# A strand-by-strand look at a minibinder for a VOC family protein

The starting design is a 91-residue minibinder that lays its first strand alongside a strand of its target, a VOC family protein from Cyanobacteriota. All structures and binding effects described here are computed predictions, and none is an experimental finding.

Target sequence: MLYTDYATLTLSSPNLARLRQFYRTLLDIAPSFEFPNTYVEFQIGLFRFGIFQPRQEHAGEFAASSGGAMSLCLEVDNLEQAIAAVEAAHSAIAAAPPRPASPIITDFHGREAYAYDPDGNRLILHESGHPATF

Starting binder: SGAMLVKLEVSQEGDDLYVTLYVFNAETGEFDEQEYDVDLDDPDEEVEHDGETFLMYTLDFENSNGNTTKFTLLVLVDEDGEVTFVRPFPR

Folding the sequences together gives this model.
Amino acid sequence: MLYTDYATLTLSSPNLARLRQFYRTLLDIAPSFEFPNTYVEFQIGLFRFGIFQPRQEHAGEFAASSGGAMSLCLEVDNLEQAIAAVEAAHSAIAAAPPRPASPIITDFHGREAYAYDPDGNRLILHESGHPATF
Amino acid sequence: SGAMLVKLEVSQEGDDLYVTLYVFNAETGEFDEQEYDVDLDDPDEEVEHDGETFLMYTLDFENSNGNTTKFTLLVLVDEDGEVTFVRPFPR
């Protein structure tokens, strides 16, 4: 009897290699699993994050995902450094971001900014008023 | 861009792998689920990668709204025929 009950957030991408390199650079971790030209995953602590490339004949099925728009929210120690890391990740793929990062929003719970990966998926960069804990 | 939240439960009995695939349905706020029986002796495809032979299956998943999504189920078995790795991803 085997085993596993994992929930994985899985993104579609028309260019898997590009999105893989972006997140490899941004997260500074190697993929936990890769199947060439098809699927890549990253293990971020207990969180599993996958990227797949649809076959050409199925690409239309994923243009308007039934799962709705989800954003990857990253807790960061320093918001300016996180924004710079996103810029560095775009530079690593020799591209400008498809959309500029948002202005920094500050409130009494912390600060946040929106950034975007090469495919236009939203990243929410959030810096709390407290040091990160593990 | 499309995002899916997916989870999997598996159990193996000999050459039979019993799979329950869960896909979150944002319209209902719940996971839809579907069960599959796959035969480890009869994969849809075998693919060599990094010195390993992966078994591949195509699963048709129908959500509660009647929409169908194809998934690849990727399976690795050891030399004793025991499943050591399973991953679903949309296709």
């Amino acid at each position: 009897m085997l085993y596993t009950d994992y929930a994985t957030l899985t993104l579609s991408s028309p260019n898997l290699a590009r999105l893989r390199q972006f997140y490899r650079t941004l997260l500074d971790i190697a993929p936990s699993f890769e199947f060439p030209n098809t699927y890549v995953e990253f293990q971020i602590g207990l969180f599993r994050f996958g990227i797949f490339q649809p076959r050409q004949e199925h690409a239309g099925e994923f243009a308007a995902s039934s799962g709705g728009a989800m954003s990857l929210c990253l807790e960061v120690d320093n918001l300016e450094q996180a924004i710079a890391a996103v810029e560095a990740a775009h530079s690593a793929i020799a591209a400008a971001p498809p959309r500029p990062a948002s202005p920094i929003i500050t409130d009494f719970h912390g600060r946040e900014a929106y950034a975007y990966d090469p495919d236009g998926n939203r990243l929410i960069l959030h810096e709390s008023g407290h040091p990160a804990t593990f | 861009s499309g995002a899916m939240l997916v989870k999997l439960e598996v159990s193996q009995e000999g050459d039979d792998l019993y799979v329950t695939l869960y896909v979150f349905n944002a319209e209902t706020g719940e996971f839809d689920e579907q069960e599959y029986d796959v035969d480890l002796d009869d994969p849809d495809e075998e693919v060599e990668h990094d010195g390993e032979t992966f078994l591949m299956y195509t699963l048709d998943f129908e959500n509660s709204n009647g929409n169908t999504t194809k998934f690849t189920l990727l399976v690795l078995v050891d030399e004793d025929g025991e499943v050591t790795f399973v991953r679903p991803f949309p296709r």

On strand 1, binder residues G2, M4, V6 and V10 form backbone hydrogen bonds with target residues S12, T10, T8 and Y3, respectively. Binder V47, H49, F54, M56, L74 and F85 cover an aromatic patch formed by the target's F33 and F35. On strand 7, binder R87 makes a salt bridge with target E41, binder F89 rests against target T38 and Y39, and binder P90 meets target F52 and F62.

Each mutant is made from, and compared with, the best design so far, called the baseline.

## The tip of strand 1

The first mutant combines S1G and G2E, and is expected to enhance affinity. Binder G1 still hydrogen bonds to target N121, using its backbone. Binder E2 keeps the glycine's bonds to target S12 and adds both packing and a backbone hydrogen bond with target F62, while binder A3 gains contact with target L11. The tip appears better anchored, though neither mutation can be credited alone. Both enter the baseline.

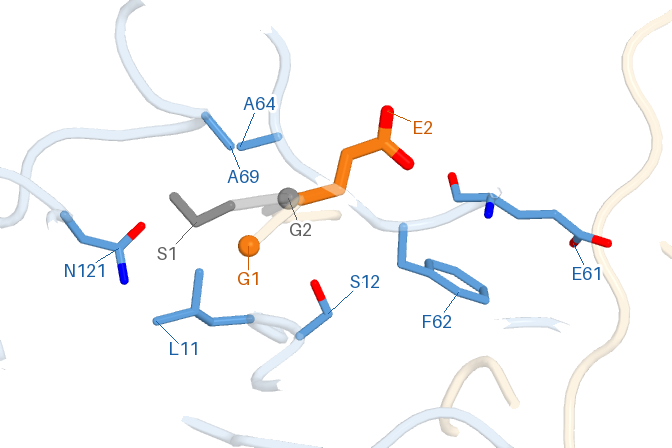
S1G and G2E, with old side chains in gray and new ones in orange, near target S12, F62 and N121 in blue. Each close-up shows one of several predicted models, with close polar atoms joined by dashes; the text goes by what most predictions agree on, which may be fewer bonds.

M4F is predicted to be neutral. The backbone still pairs with target T10, though another hydrogen bond to that residue goes, and the new ring reaches target F52 and F62. Aromatic neighbours usually suit phenylalanine, but here they bring no net gain, so M4 stays.

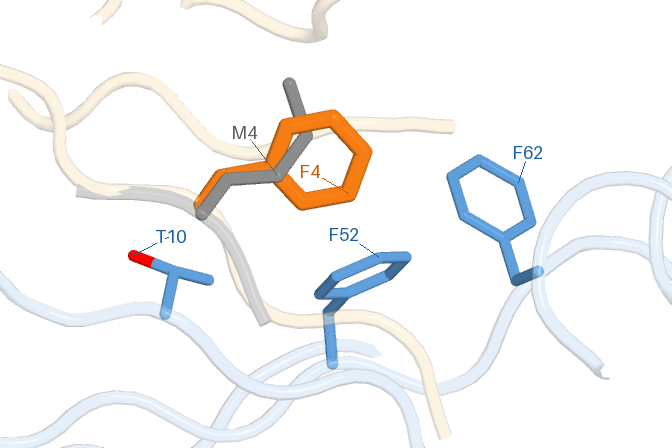
M4F beside target T10, F52 and F62.

Together, E2I and M4E are expected to reduce affinity. Isoleucine still touches target F62 but loses the backbone bond to it, while glutamate keeps position 4's bonds to target T10. One possible cost is placing a charge near the aromatic residues that phenylalanine reached from this position. New contacts from binder R87 to target Y39 and binder F89 to target T10 do not rescue the pair.

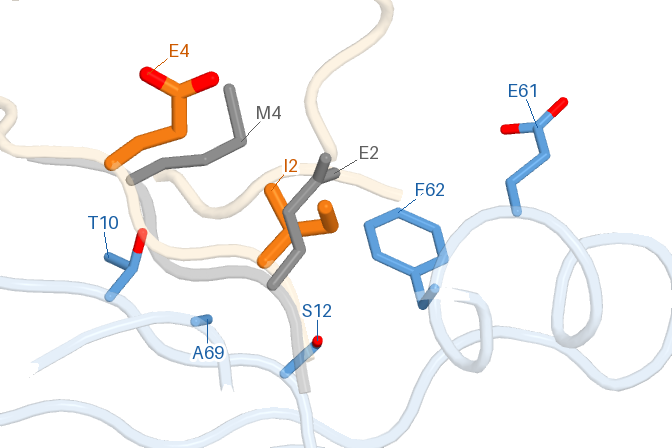
E2I and M4E with target T10, S12 and F62.

By the score, E2M is level with the baseline and is not kept. Methionine reproduces the glutamate's contacts with target S12 and F62, although binder A3 loses touch with target L11. This suggests that position 2 does not need a negative charge.

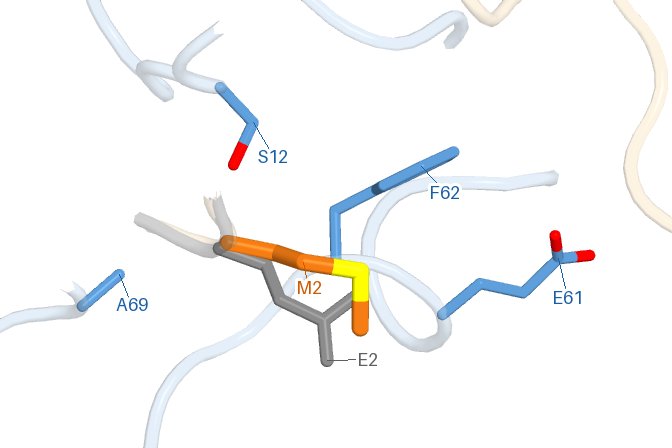
E2M near target S12, E61 and F62.

## Strand 7, the aromatic patch and strand 1

The mutant carrying L5K and R87E is predicted to be strongly deleterious. In the baseline, binder L5 lies against target A7 and L9, and binder R87 forms salt bridges with target D5 and E41, despite the like charge of target R48 nearby. The mutant cannot be placed reliably on the target, so its contacts are unknown. Either change could plausibly do harm: lysine brings charge to a nonpolar site, and glutamate would face acidic partners.

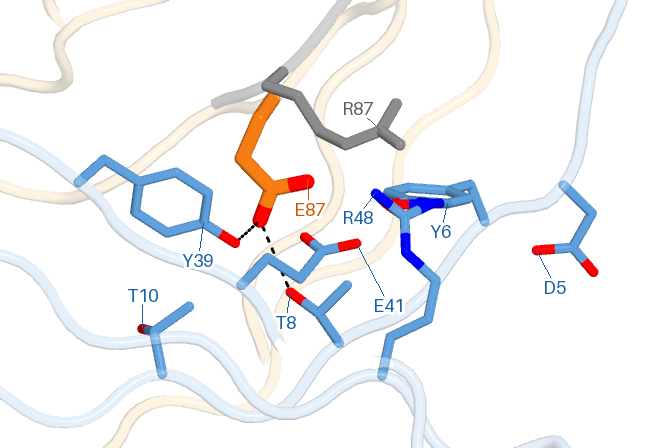
R87E with target D5, E41 and R48.

F85Y with R87Y is inferior by the score. At position 85, tyrosine fails to hold the phenylalanine's contact with target F33. At position 87, it lies against target F33, Y39 and E41 but gives up the salt bridges. Aromatic packing may be a poor trade for charge pairing, although the loss at position 85 could also be responsible.

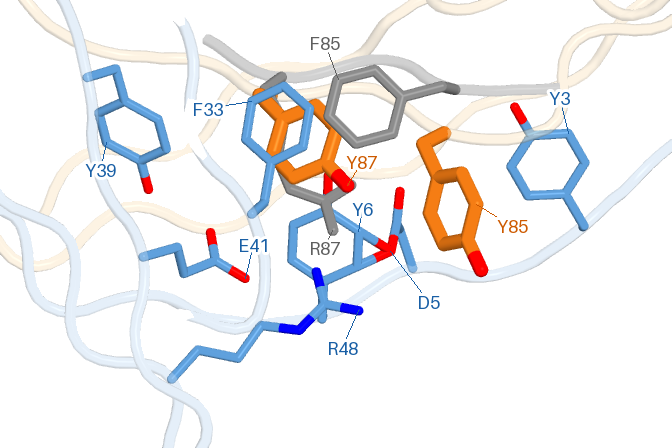
F85Y and R87Y among target D5, F33, Y39 and E41.

Combining E2V and F54Y leaves predicted affinity about where it was. Valine retains the bonds to target S12 and touches target F62 without the backbone bond, and binder A3 loses target L11. Tyrosine at position 54 covers target F33 and F35 as phenylalanine did, so its hydroxyl seems tolerated. The baseline is unchanged.

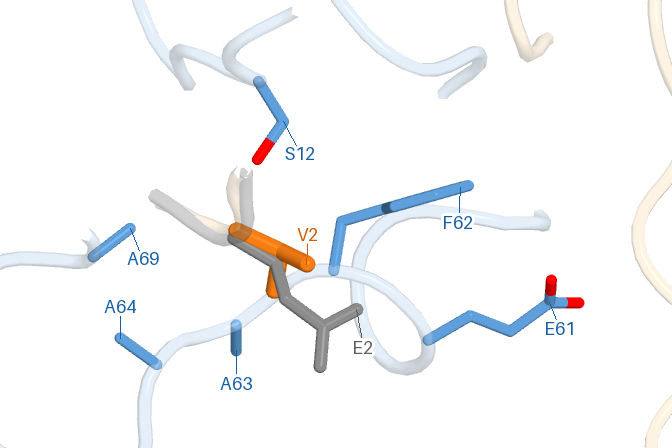
E2V near target S12, F62 and A64.

E2I paired with F89A is expected to reduce affinity. Isoleucine again lacks the backbone bond to target F62. Binder F89 had spanned target T38, Y39 and F52, whereas alanine reaches only Y39. Elsewhere, binder L74 loses target F33 and binder K7 gains target D5. Removing a large ring from the interface is a likely cost, though this pair does not isolate it.

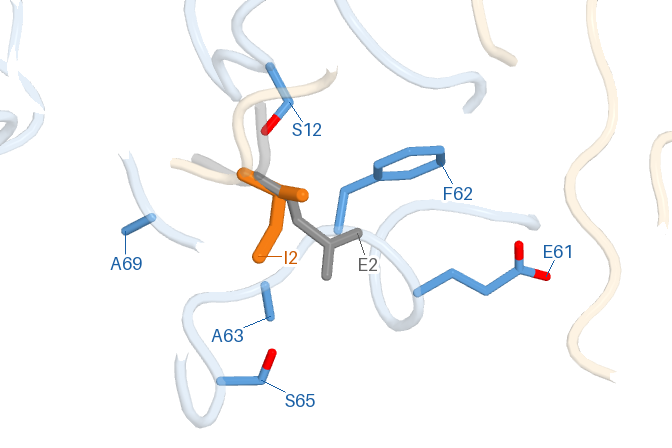
E2I beside target S12, E61 and F62.

## Around the rim of the interface

For S11F with R91L, the prediction is neutral. Binder S11 only grazed target M1 and L2, and phenylalanine settles against both. Leucine at position 91 stays in contact with target R55 and removes a like-charge pairing, but loses the contact with target T38 and the backbone bond to target H58. Gains and losses may cancel, and neither mutation is carried forward.

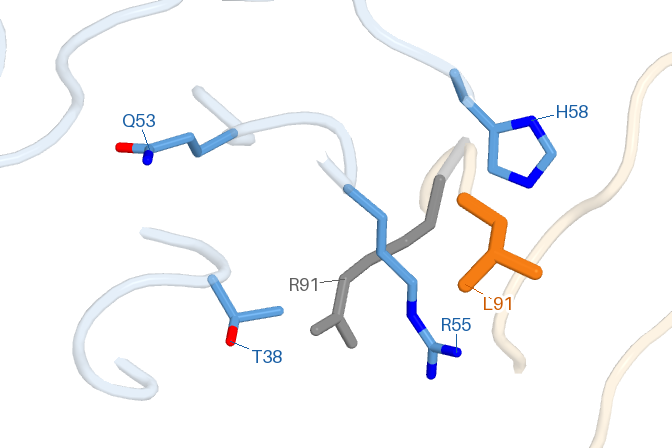
R91L with target T38, R55 and H58.

T69I makes no clear difference to the score. The threonine's contact with target F62 disappears, and isoleucine finds no lasting partner. Binder M4 now touches that ring instead, which may compensate. T69 stays.

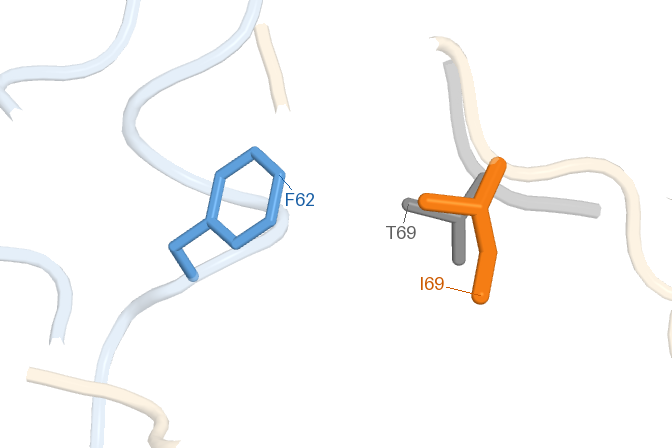
T69I and target F62.

## Along the paired strands

A3M is predicted to be beneficial. Alanine touched target L11 and M70, and the longer methionine keeps both while extending to target L9 and S71. Binder K70 also gains contact with target H58, and binder R91 with target P54. As the only mutation, A3M earns the credit, probably because a flexible nonpolar side chain fills hydrophobic space that alanine leaves open. It joins the baseline.

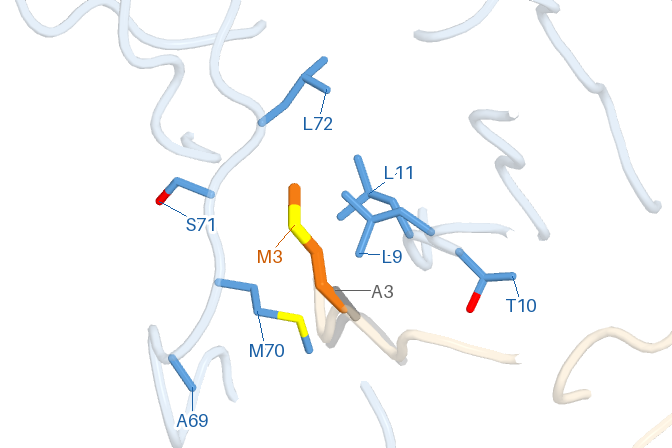
A3M among target L9, L11, M70 and S71.

G1R together with M4H is expected to reduce affinity sharply. Arginine lies against target P14 and N121 but lacks the glycine's backbone bond to N121. Histidine keeps the strand pairing with target T10 while losing the other hydrogen bond there. Binder E2 also loses its backbone bond to target F62 and part of its bonding to target S12, and binder T69 leaves target F62. Binder S11 gains target M1, but the overall picture suggests a loosened tip, for which either mutation could be responsible.

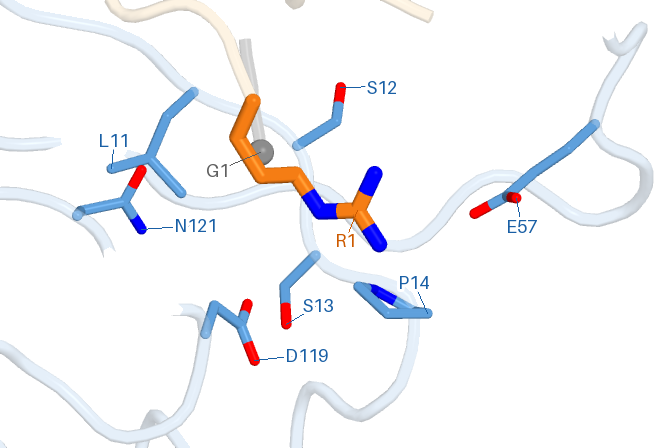
G1R near target S12, P14 and N121.

The combination of E2Y and V10Q is predicted to be deleterious. The binder shifts along the target strand: position 2 now pairs with target T10 instead of S12, and binder M4 pairs with target T8. Tyrosine meets target F52 and F62, while glutamine loses the valine's hold on target Y3. Binder L5 gains target T4, but binder G1 loses target N121 and binder M3 loses target L9 and L11. The large ring may favor this altered register, or losing the valine may permit it.

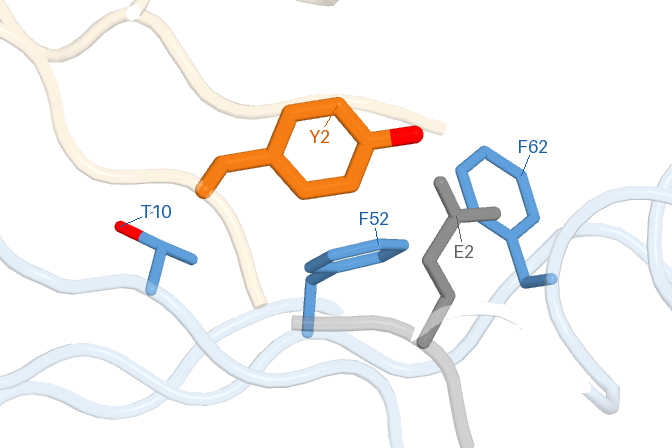
E2Y with target T10, F52 and F62, the old binder superimposed on the new pose.

## Strand 1 and the tail

L8V with R91Q is superior by the score. Binder L8 only skimmed target T4 and D5, whereas valine, a residue well suited to strands, pairs its backbone with D5. Glutamine at position 91 keeps the backbone bonds to target R55 and H58 and still rests against R55, now without a repelling charge. It gives up target T38 and P54.

Also lost are the salt bridge from binder E45 to target R55, a hydrogen bond from binder M4 to target T10, and the contact of binder P90 with target T10. Better strand pairing, relief of repulsion or both may outweigh these losses. Both mutations pass into the baseline.

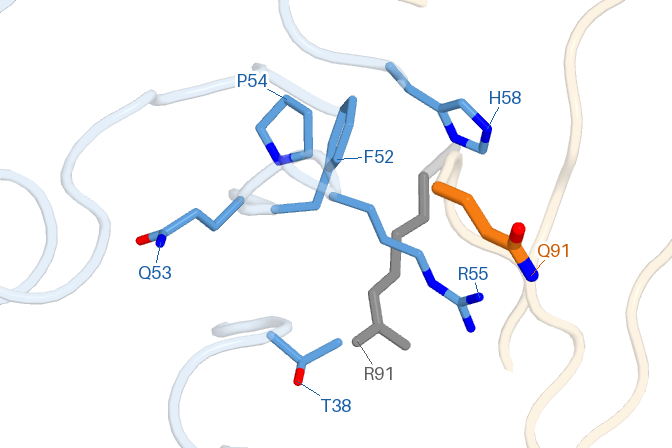
R91Q beside target T38, P54, R55 and H58.

E2I and V86L are predicted to be neutral together, and are left behind. Position 2 keeps its packing with target F62 but not the backbone bond. Leucine at position 86 only brushes target Y3 and D5, where valine sat against Y3, and binder F89 loses target F52. Tolerance of E2I here hints that M4E and F89A drove the earlier declines, although the baseline has since changed.

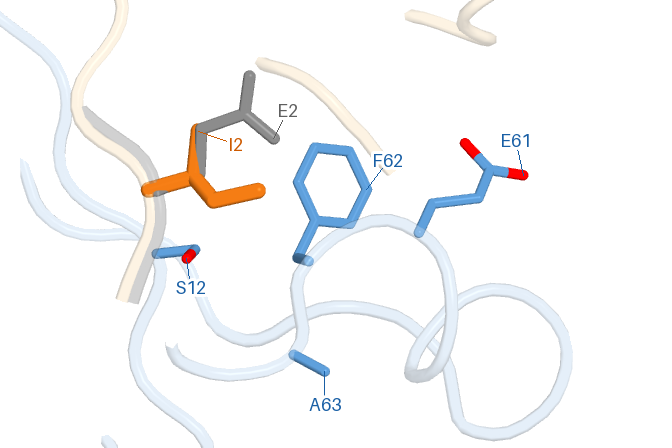
E2I near target S12, F62 and A63.

## Strand 1 and outlying contacts

With E2M and A26Y, affinity is expected to stay about the same. Methionine touches target F62 and A64 but lacks the backbone bond to F62. In a binder loop, position 26 trades target G68 for target M70, while binder M3 loses target S71. These exchanges bring no evident benefit, and the baseline stands.

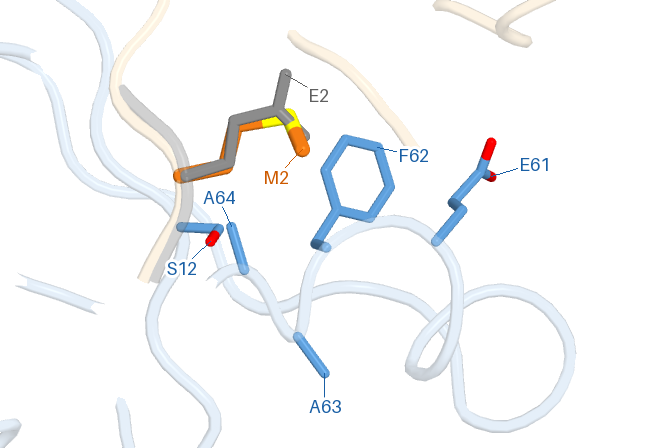
E2M with target S12, F62 and A64.

S11H is on a par with the baseline by the score. Serine here hydrogen bonds to the backbone of target M1 and touches target L2, whereas histidine simply leans on M1. As with phenylalanine earlier, a larger side chain seems to offer no advantage, so S11 remains.

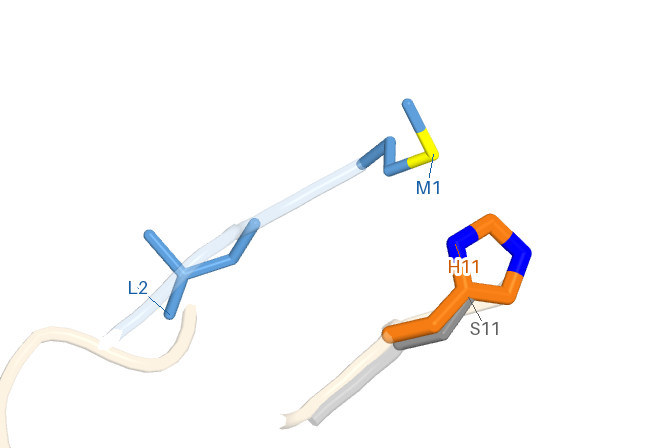
S11H next to target M1 and L2.

V6I combined with N67R is expected to enhance affinity. Isoleucine preserves the backbone pairing with target T8 and, being slightly longer than valine, reaches target T10. Binder N67 had no consistent partner, while arginine extends to hydrogen bond with the backbone of target E61. Binder M4 also gains contact with target F62. Either the added packing or the new hydrogen bond could explain the gain, and both mutations are kept.

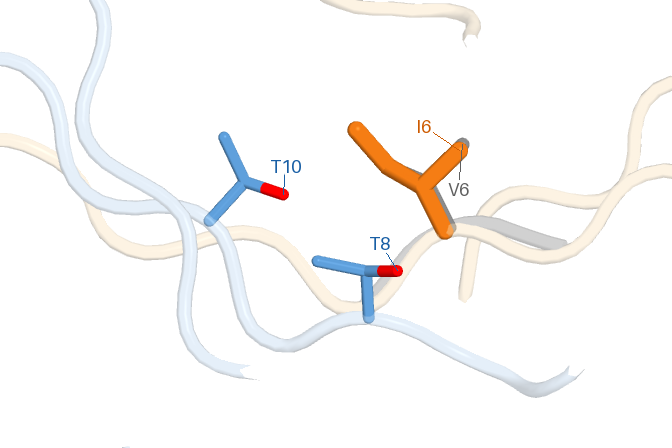
V6I beside target T8 and T10.

## The whole interface

The best design overall carries S1G, G2E, A3M, V6I, L8V, N67R and R91Q. It is far superior to the starting design by the score, and its interface is predicted with confidence.

Its sequence is: GEMMLIKVEVSQEGDDLYVTLYVFNAETGEFDEQEYDVDLDDPDEEVEHDGETFLMYTLDFENSNGRTTKFTLLVLVDEDGEVTFVRPFPQ

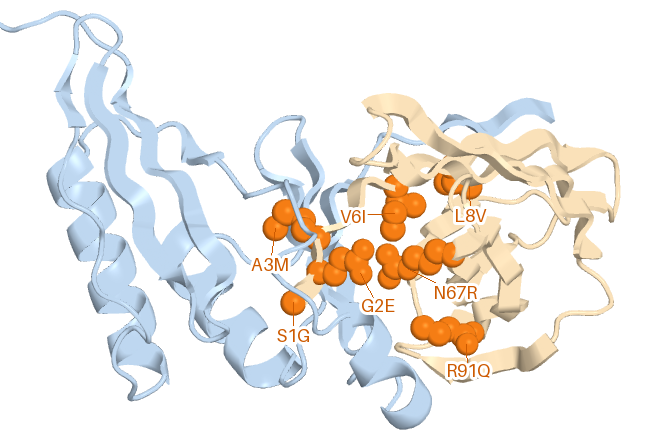
The whole complex, with the target in pale blue, the binder in pale orange and side chains that differ from the start as orange spheres.

The predictions favor a binder whose first strand pairs, in register, along the target from M1 to S12. On that binder strand, they favor glycine at position 1 and a long nonpolar side chain at position 3, where methionine is the one improvement shown in isolation. Position 2 accepts glutamate, methionine, valine or isoleucine against target F62, and position 4 takes methionine or phenylalanine. Leucine at 5 and the beta-branched residues at 6, 8 and 10 complete a largely hydrophobic strand.

Elsewhere, the favored design keeps binder F54, F85 and their nonpolar neighbours over target F33 and F35, and a large ring at binder position 89. Charge depends on the surroundings: arginine suits binder position 87, facing target D5 and E41, and position 67, within reach of the target E61 backbone, while neutral glutamine suits position 91 beside target R55. Extra bulk at binder positions 11 and 26 brings no predicted gain.

The warnings all come from paired mutations, so individual blame is uncertain. The predictions most strongly disfavor L5K with R87E and G1R with M4H. More broadly, they argue against putting charge at binder positions 4 and 5, giving up the salt bridges at 87, shrinking the ring at 89, or making changes that shift strand 1 out of register.